Interviewer: The target is the Spo0A C-terminal domain-containing protein from Bacillota: MNTVESLPFSLGIRTNYKGYYYLVDALTLIMEDENRLLSIGTELFPAIALKYQTDVRCIERNIRTVIKVCWESTACQKLQSISPYPLESPPTVGEFLDILFWHLVREKGTKKQKKRASGVKI

The starting design is a 68-residue minibinder: DEEEKNRLRQELFRRFRREARREVKRNPKNRDKASKLFREFLEFLTNPDPTPEELEAAFEFFLPLLKQ

In silico complex, binder last:
Amino acid sequence: MNTVESLPFSLGIRTNYKGYYYLVDALTLIMEDENRLLSIGTELFPAIALKYQTDVRCIERNIRTVIKVCWESTACQKLQSISPYPLESPPTVGEFLDILFWHLVREKGTKKQKKRASGVKI
Amino acid sequence: DEEEKNRLRQELFRRFRREARREVKRNPKNRDKASKLFREFLEFLTNPDPTPEELEAAFEFFLPLLKQ
């Protein structure tokens, strides 16, 4: 199970939710092209909706459901720990994707780049 | 204190995210620049000890770059 597939699981999001699969696909696409994070309604979700033969509203609704599942579970502590800012309420779909994206980038960058980049900060 | 500083981080992040998304809609050719700036701002926000003044200054530094 790769990091993109395991991250939602670590946040209490189980495979019995359609939103798990939508989220994994969203994160996969964002990691392939970070620009998709800034175009979720016009590019990201339409692509996922096409794959699952559904509409953007369904994609968004199912992701909001799993955000609520995470928020209401003990896994919320992990969501808070990876967020770049404290969360006073459940994040929006866009904010949730931002938080998970940032965690994946940092985790990937520190593991694969530290030998080459020496960890130099910008 | 720490609670106020964390609220400021959240507020500035939400504002920056909103402006970055708006810029991509207005100027799709700036997608790569907006994404890079968004990522750099996120990296700054994870700095463990910026002062409120440093947070505001970083926001004011990064925000105009979106519009170049």

How does it sit?

Designer: Its first two helices lie against the target. Helix 1 runs from the target's loop around Tyr85, past Glu95 and Asp98, to Leu38. Helix 2 meets target Glu34, Asn35 and Trp102. All structures and binding effects here are computed predictions, not measurements.

Interviewer: Binder Ala34, on helix 2, only grazes target Leu38. If we change alanine 34 to phenylalanine, what happens to binding?

Designer: Predicted binding decreases. No reliable pose emerges, so I can only guess that the ring needs more room than there is.

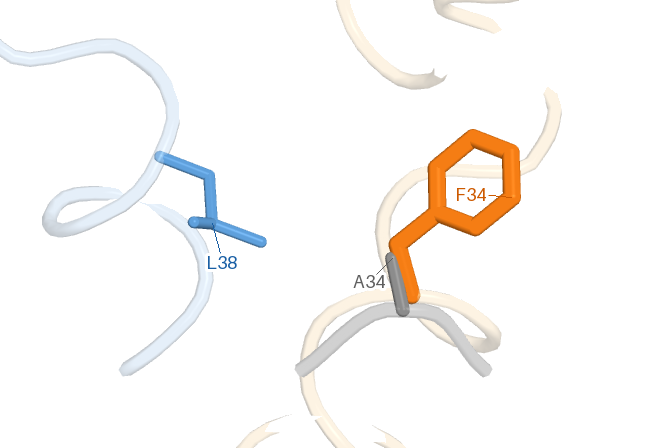
Alanine 34 to phenylalanine near target Leu38, with the old side chain gray, the new one orange and target residues blue. The close-ups each come from a single predicted structure, whose polar contacts are dashed; the discussion ignores those that don't recur across predictions.

Interviewer: Binder Val24, on helix 1, rests against target Leu38. Does valine 24 to tryptophan make the binder less effective?

Designer: Yes, less effective in the model. Tryptophan keeps Leu38, reaches target Ser39 and Glu43, and hydrogen-bonds to target Asn35, while binder Arg31 loses its packing there. The bulk may disturb its neighbours more than it helps.

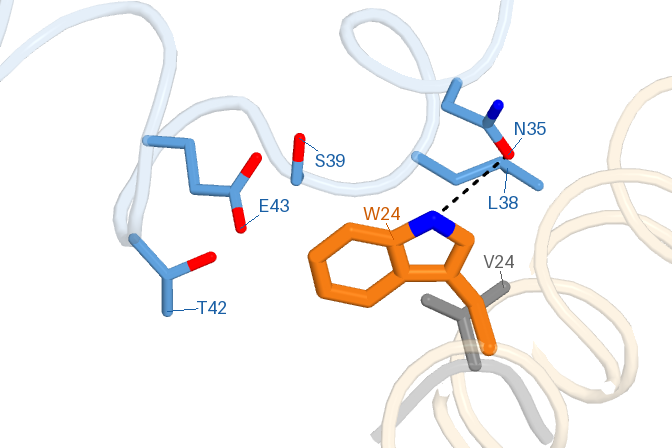
Valine 24 to tryptophan, with target Asn35, Leu38, Ser39 and Glu43.

Interviewer: Binder Arg9, on helix 1, brushes target Pro84 and Tyr85. Does arginine 9 to lysine do anything?

Designer: Not really, it's predicted to be neutral. Lysine keeps the charge and is just as peripheral. Binder Arg31 gains a salt bridge to target Asp33, with no evident benefit.

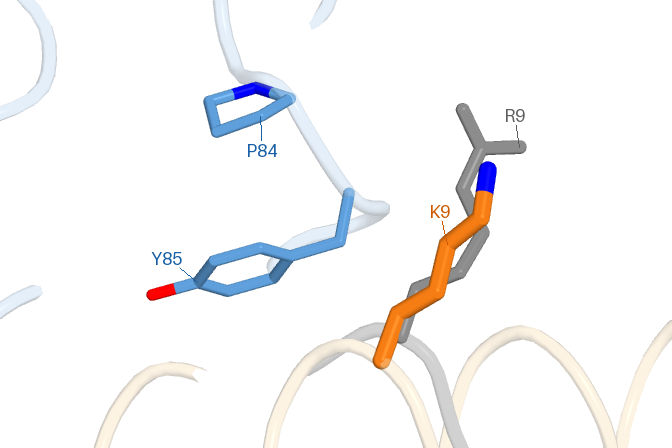
Arginine 9 to lysine, with target Pro84 and Tyr85.

Interviewer: On helix 2, binder Ser35 nestles against target Asn35 and hydrogen-bonds to it. What's your verdict on serine 35 to lysine?

Designer: Unfavourable; predicted binding goes down. The complex has no dependable pose. Perhaps this close approach suits a small polar side chain.

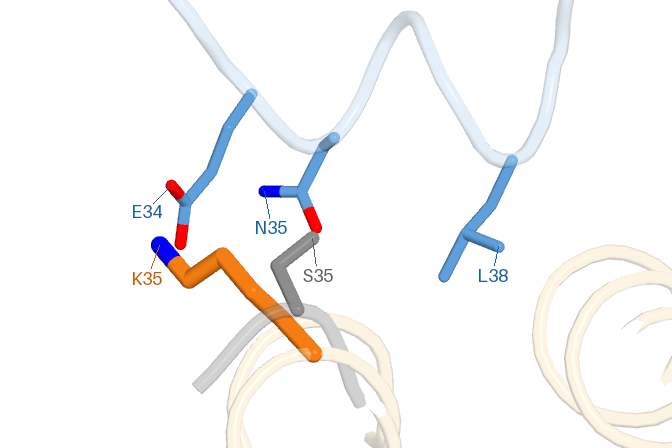
Serine 35 to lysine, with target Glu34, Asn35 and Leu38.

Interviewer: Binder Arg39, on helix 2, lies against target Glu34 and Val105 and forms a salt bridge with that glutamate. What happens with arginine 39 to asparagine?

Designer: Computed binding decreases, and the binder can't be placed with confidence. Asparagine probably lacks arginine's reach and its charged, multiply hydrogen-bonding tip. We keep the starting design.

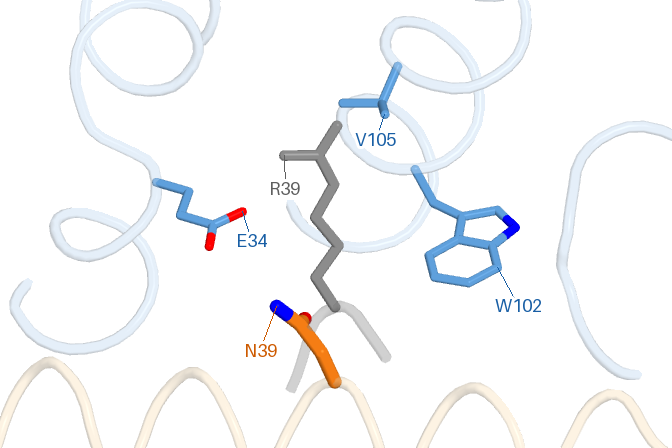
Arginine 39 to asparagine, with target Glu34, Trp102 and Val105.

Interviewer: Binder Arg31, on helix 2, contacts target Asn35 and pairs with target Glu43. Does arginine 31 to glycine make the binder less effective?

Designer: No, about equally effective in the prediction. Glycine hardly reaches Asn35, and some packing by binder Arg17 and Ser35 disappears. The salt bridge seems dispensable, perhaps because water competes for both charges.

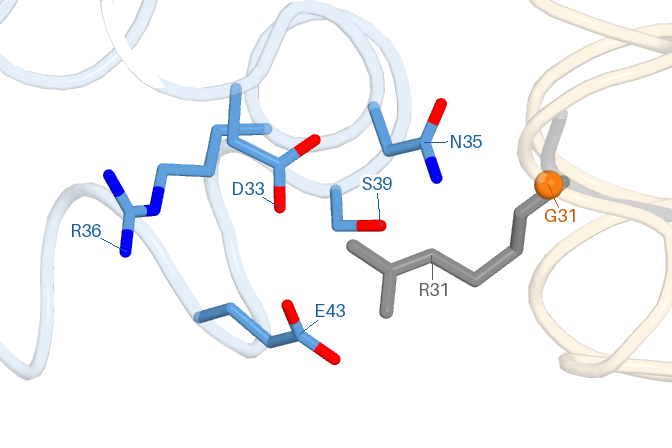
Arginine 31 to glycine, with target Asp33, Asn35 and Glu43.

Interviewer: Back to binder Ser35 and its hydrogen bond with target Asn35. Does serine 35 to proline affect binding?

Designer: Yes, it weakens predicted binding, with no trustworthy pose. Like lysine, proline removes the small hydroxyl side chain, and it may also distort helix 2.

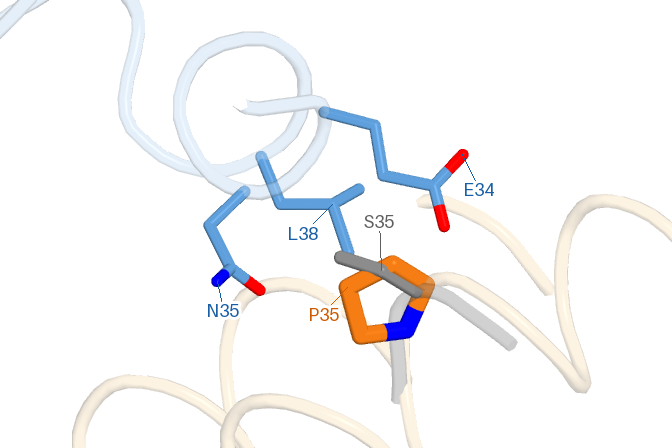
Serine 35 to proline, with target Glu34, Asn35 and Leu38.

Interviewer: Binder Arg17, on helix 1, sits against target Gly94 and Asp98, hydrogen-bonding to the glycine's backbone and forming a salt bridge with the aspartate. Your verdict on arginine 17 to valine?

Designer: Very favourable; predicted binding goes up by a large margin, and this becomes the working design. Valine only skims target Leu38 and Asp98, but the binder shifts. Binder Arg9 now meets target Trp102, and binder Gln10 rests on target Pro84 and hydrogen-bonds to the target's Ile82 backbone. Helix 1 gives up contacts with target Tyr85 and Pro86. I infer that the long arginine keeps the helix from settling into this position.

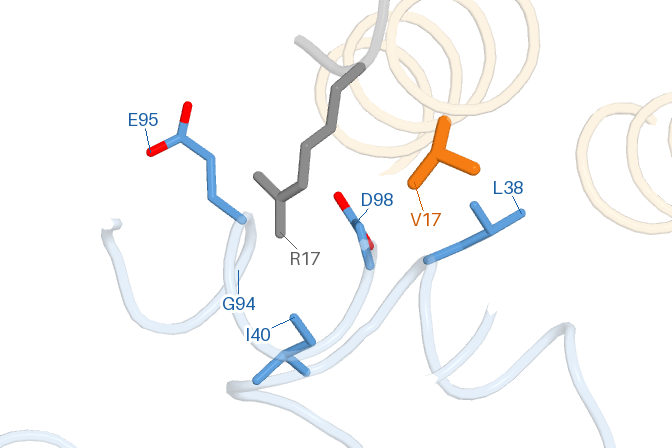
Arginine 17 to valine, with target Leu38, Gly94 and Asp98.

Interviewer: In that design, binder Arg7 on helix 1 leans on target Pro84. What happens with arginine 7 to lysine?

Designer: Predicted binding stays put. Lysine makes only a glancing contact with Pro84, so arginine's packing there probably contributes little.

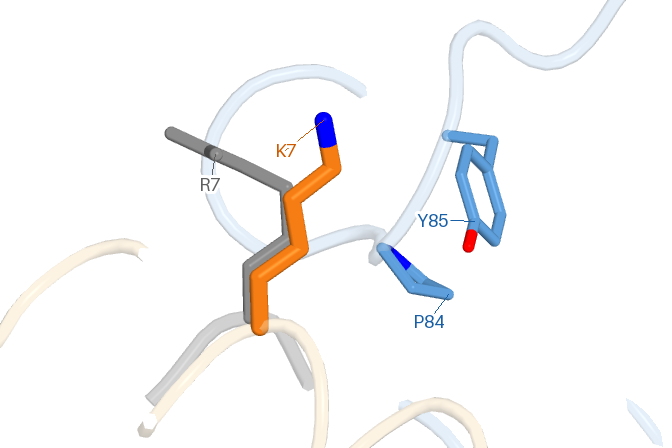
Arginine 7 to lysine, with target Pro84 and Tyr85.

Interviewer: Binder Arg39 now forms salt bridges with target Asp33 and Glu34. Does arginine 39 to lysine make the binder less effective?

Designer: Yes, less effective, as modelled. Lysine pairs with Glu34 and touches target Phe101, but misses Asp33. The binder shifts back toward target Tyr85 and Pro86, losing the new contacts of its Arg9 and Gln10. Taken with the asparagine result, this suggests that arginine's broad guanidinium group matters beyond its charge.

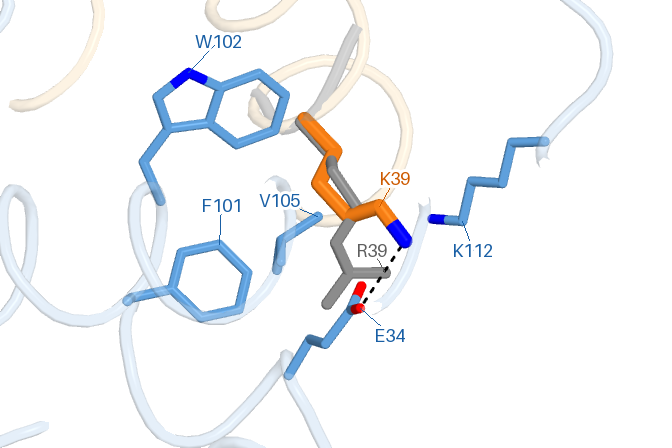
Arginine 39 to lysine, with target Glu34, Phe101 and Trp102, and the old binder laid onto the new pose.

Interviewer: Binder Arg31 still pairs with target Glu43. Does arginine 31 to glutamine do anything?

Designer: Not really, the computed effect is neutral. Glutamine hydrogen-bonds to target Ser39 and Glu43, while binder Arg21 loses its packing on target Leu38. As with glycine, the charge appears optional.

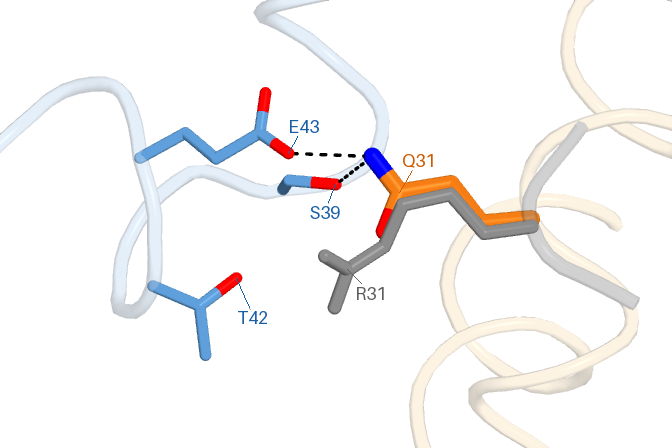
Arginine 31 to glutamine, with target Ser39, Thr42 and Glu43.

Interviewer: Binder Ala20, on helix 1, sits against target Leu38. What verdict would you give alanine 20 to histidine?

Designer: Very unfavourable; predicted binding drops sharply, and no convincing pose remains. A methyl group probably fits against the leucine where a larger, polar ring cannot.

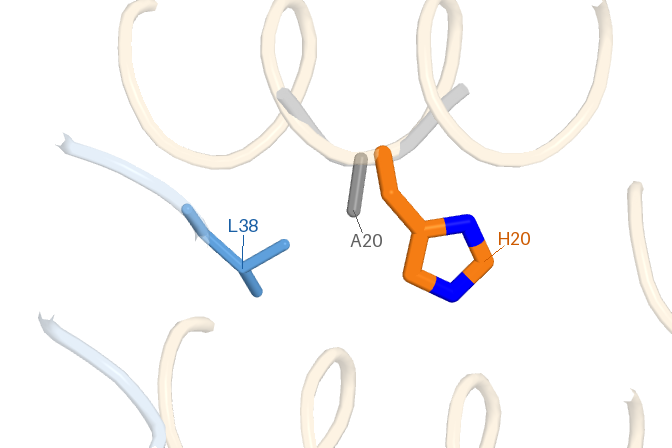
Alanine 20 to histidine, with target Leu38.

Interviewer: Next door, binder Arg21 lies along target Leu38 and Ile40, hydrogen-bonds to the target's Leu37 backbone and pairs with its Asp98. What happens with arginine 21 to asparagine?

Designer: Predicted binding decreases greatly, and the placement becomes uncertain. Arginine offers a long stem for packing and a charged tip for polar partners. Asparagine is probably too short for both jobs, and it has no charge.

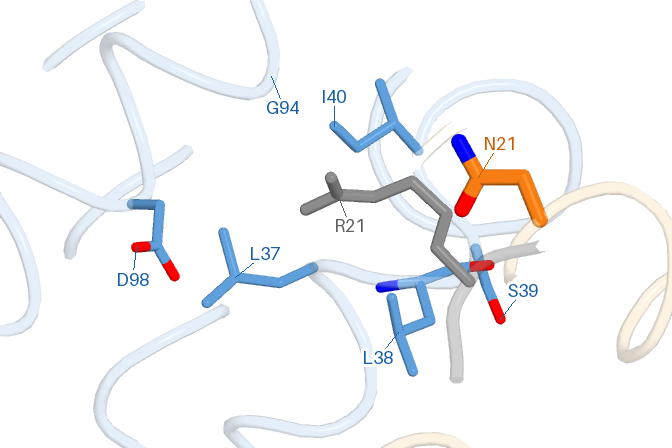
Arginine 21 to asparagine, with target Leu37, Leu38, Ile40 and Asp98.

Interviewer: Binder Val24 still rests on target Leu38. Does valine 24 to aspartate make the binder less effective?

Designer: Yes, far less effective in the model. Aspartate still touches Leu38, but helix 1 slides toward target Tyr85 and Pro86, away from Ile82 and Trp102. Putting a carboxylate against leucine is probably costly. Given tryptophan's result too, this site seems to prefer something compact and nonpolar.

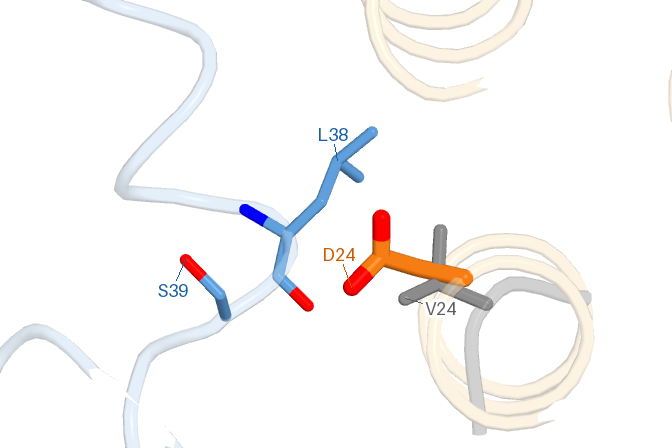
Valine 24 to aspartate, with target Leu38 and Ser39.

Interviewer: Binder Phe38, on helix 2, fits against target Glu34, Asn35 and Leu38. Does phenylalanine 38 to tryptophan affect binding?

Designer: Yes, it greatly weakens predicted binding. Tryptophan keeps those partners, adds target Phe101 and hydrogen-bonds to the Glu34 backbone, while binder Leu42 comes off target Trp102. The larger ring may prop helix 2 away, though the contacts alone don't explain so big a loss.

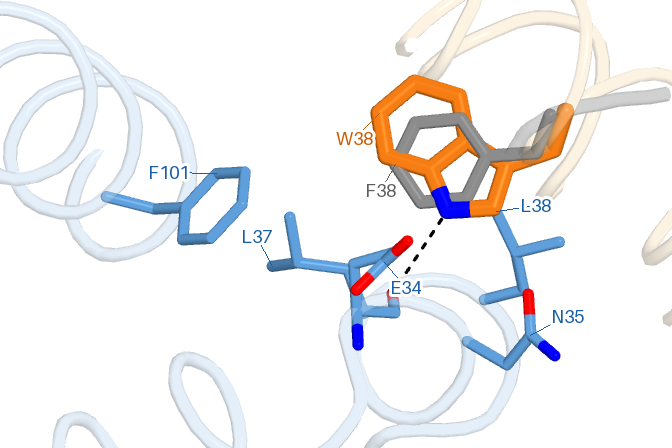
Phenylalanine 38 to tryptophan, with target Glu34, Asn35, Leu38 and Phe101.

Interviewer: Starting from that same phenylalanine and its packing, what's your verdict on phenylalanine 38 to asparagine?

Designer: Neutral; predicted binding is roughly flat. Asparagine hydrogen-bonds to target Asp98 and the binder shifts, bringing its Glu3 near the like-charged target Glu88 and its Asn6 onto target Pro86. The contacts that binder Arg9 and Gln10 had gained are lost, and it's unclear why that costs nothing here. Shrinking this side chain seems easier than enlarging it. The working design keeps phenylalanine.

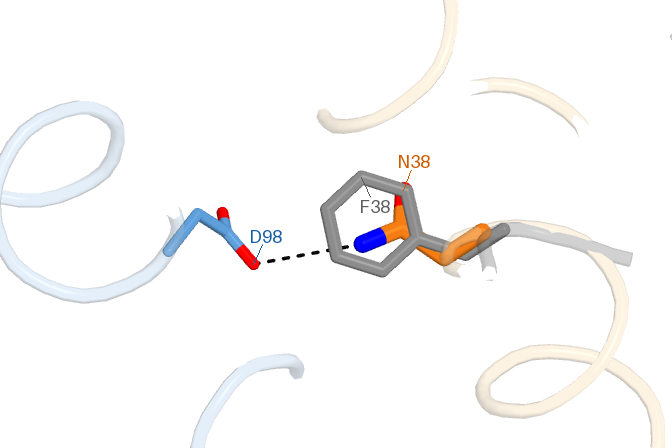
Phenylalanine 38 to asparagine, with target Asp98 and the old binder laid onto the new pose.

Interviewer: Binder Arg14, on helix 1, now lies against target Pro84. What happens with arginine 14 to methionine?

Designer: Predicted binding increases, and this substitution joins Val17 in the working design. Methionine keeps Pro84 and also reaches target Glu95, Asp98 and Ile99, while binder Glu11 gains contact with Pro84. A flexible nonpolar chain probably suits the surface formed by the proline, the isoleucine and the stems of the acidic residues.

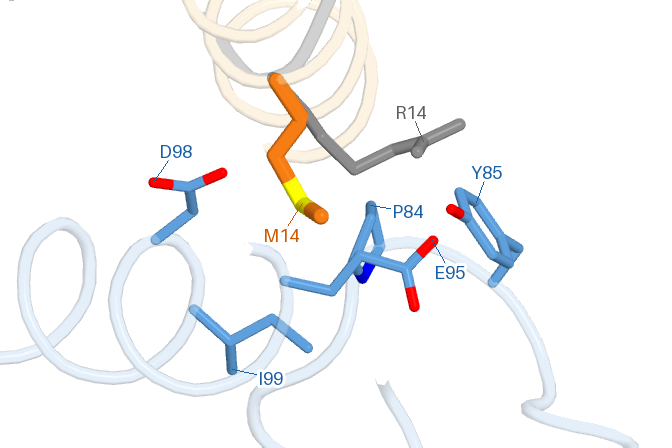
Arginine 14 to methionine, with target Pro84, Glu95, Asp98 and Ile99.

Interviewer: Binder Thr46, on helix 2, touches target Trp102. Does threonine 46 to glutamine make the binder less effective?

Designer: No, about equally effective by prediction. Glutamine leaves Trp102 and just brushes target Val105. Other binder residues cover the tryptophan, which may be why the loss matters little. Threonine stays.

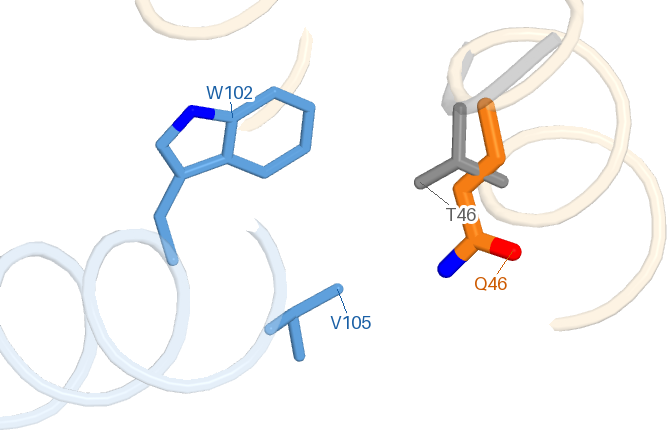
Threonine 46 to glutamine, with target Trp102 and Val105.

Interviewer: Which design comes out best overall?

Designer: The one carrying arginine 17 to valine and arginine 14 to methionine. Its interface is confidently modelled, and its predicted binding is far better than the starting design's.

Its sequence is: DEEEKNRLRQELFMRFVREARREVKRNPKNRDKASKLFREFLEFLTNPDPTPEELEAAFEFFLPLLKQ

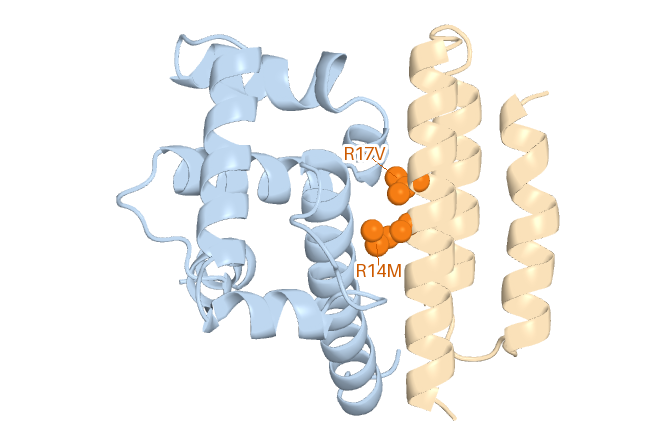
The final complex, with the target pale blue, the binder pale orange and the side chains that differ from the start as orange spheres.

Interviewer: So what does this target want from a binder?

Designer: The predictions favour a compact nonpolar residue at binder position 17, near target Asp98, and methionine at 14, toward target Pro84 and Ile99. Target Leu38 is best met by small nonpolar side chains, binder Ala20 and Val24. In the final model, binder Phe13 and Leu42 also cover target Phe101 and Trp102, and binder Gln10 holds the target's Ile82 backbone, though those positions are untested.

Charge is favoured selectively. Keep binder Arg21 for target Asp98 and the Leu37 backbone, and binder Arg39 for target Asp33 and Glu34, along with the small, polar binder Ser35 against target Asn35. Binder positions 7, 9, 31 and 46 tolerate the substitutions tried, and 38 accepts asparagine.

The predictions argue against larger rings at binder positions 20, 24, 34 and 38, a negative charge at 24, and lysine or proline at 35. Extra contacts are no guarantee either: both tryptophan designs add them and are predicted to bind worse.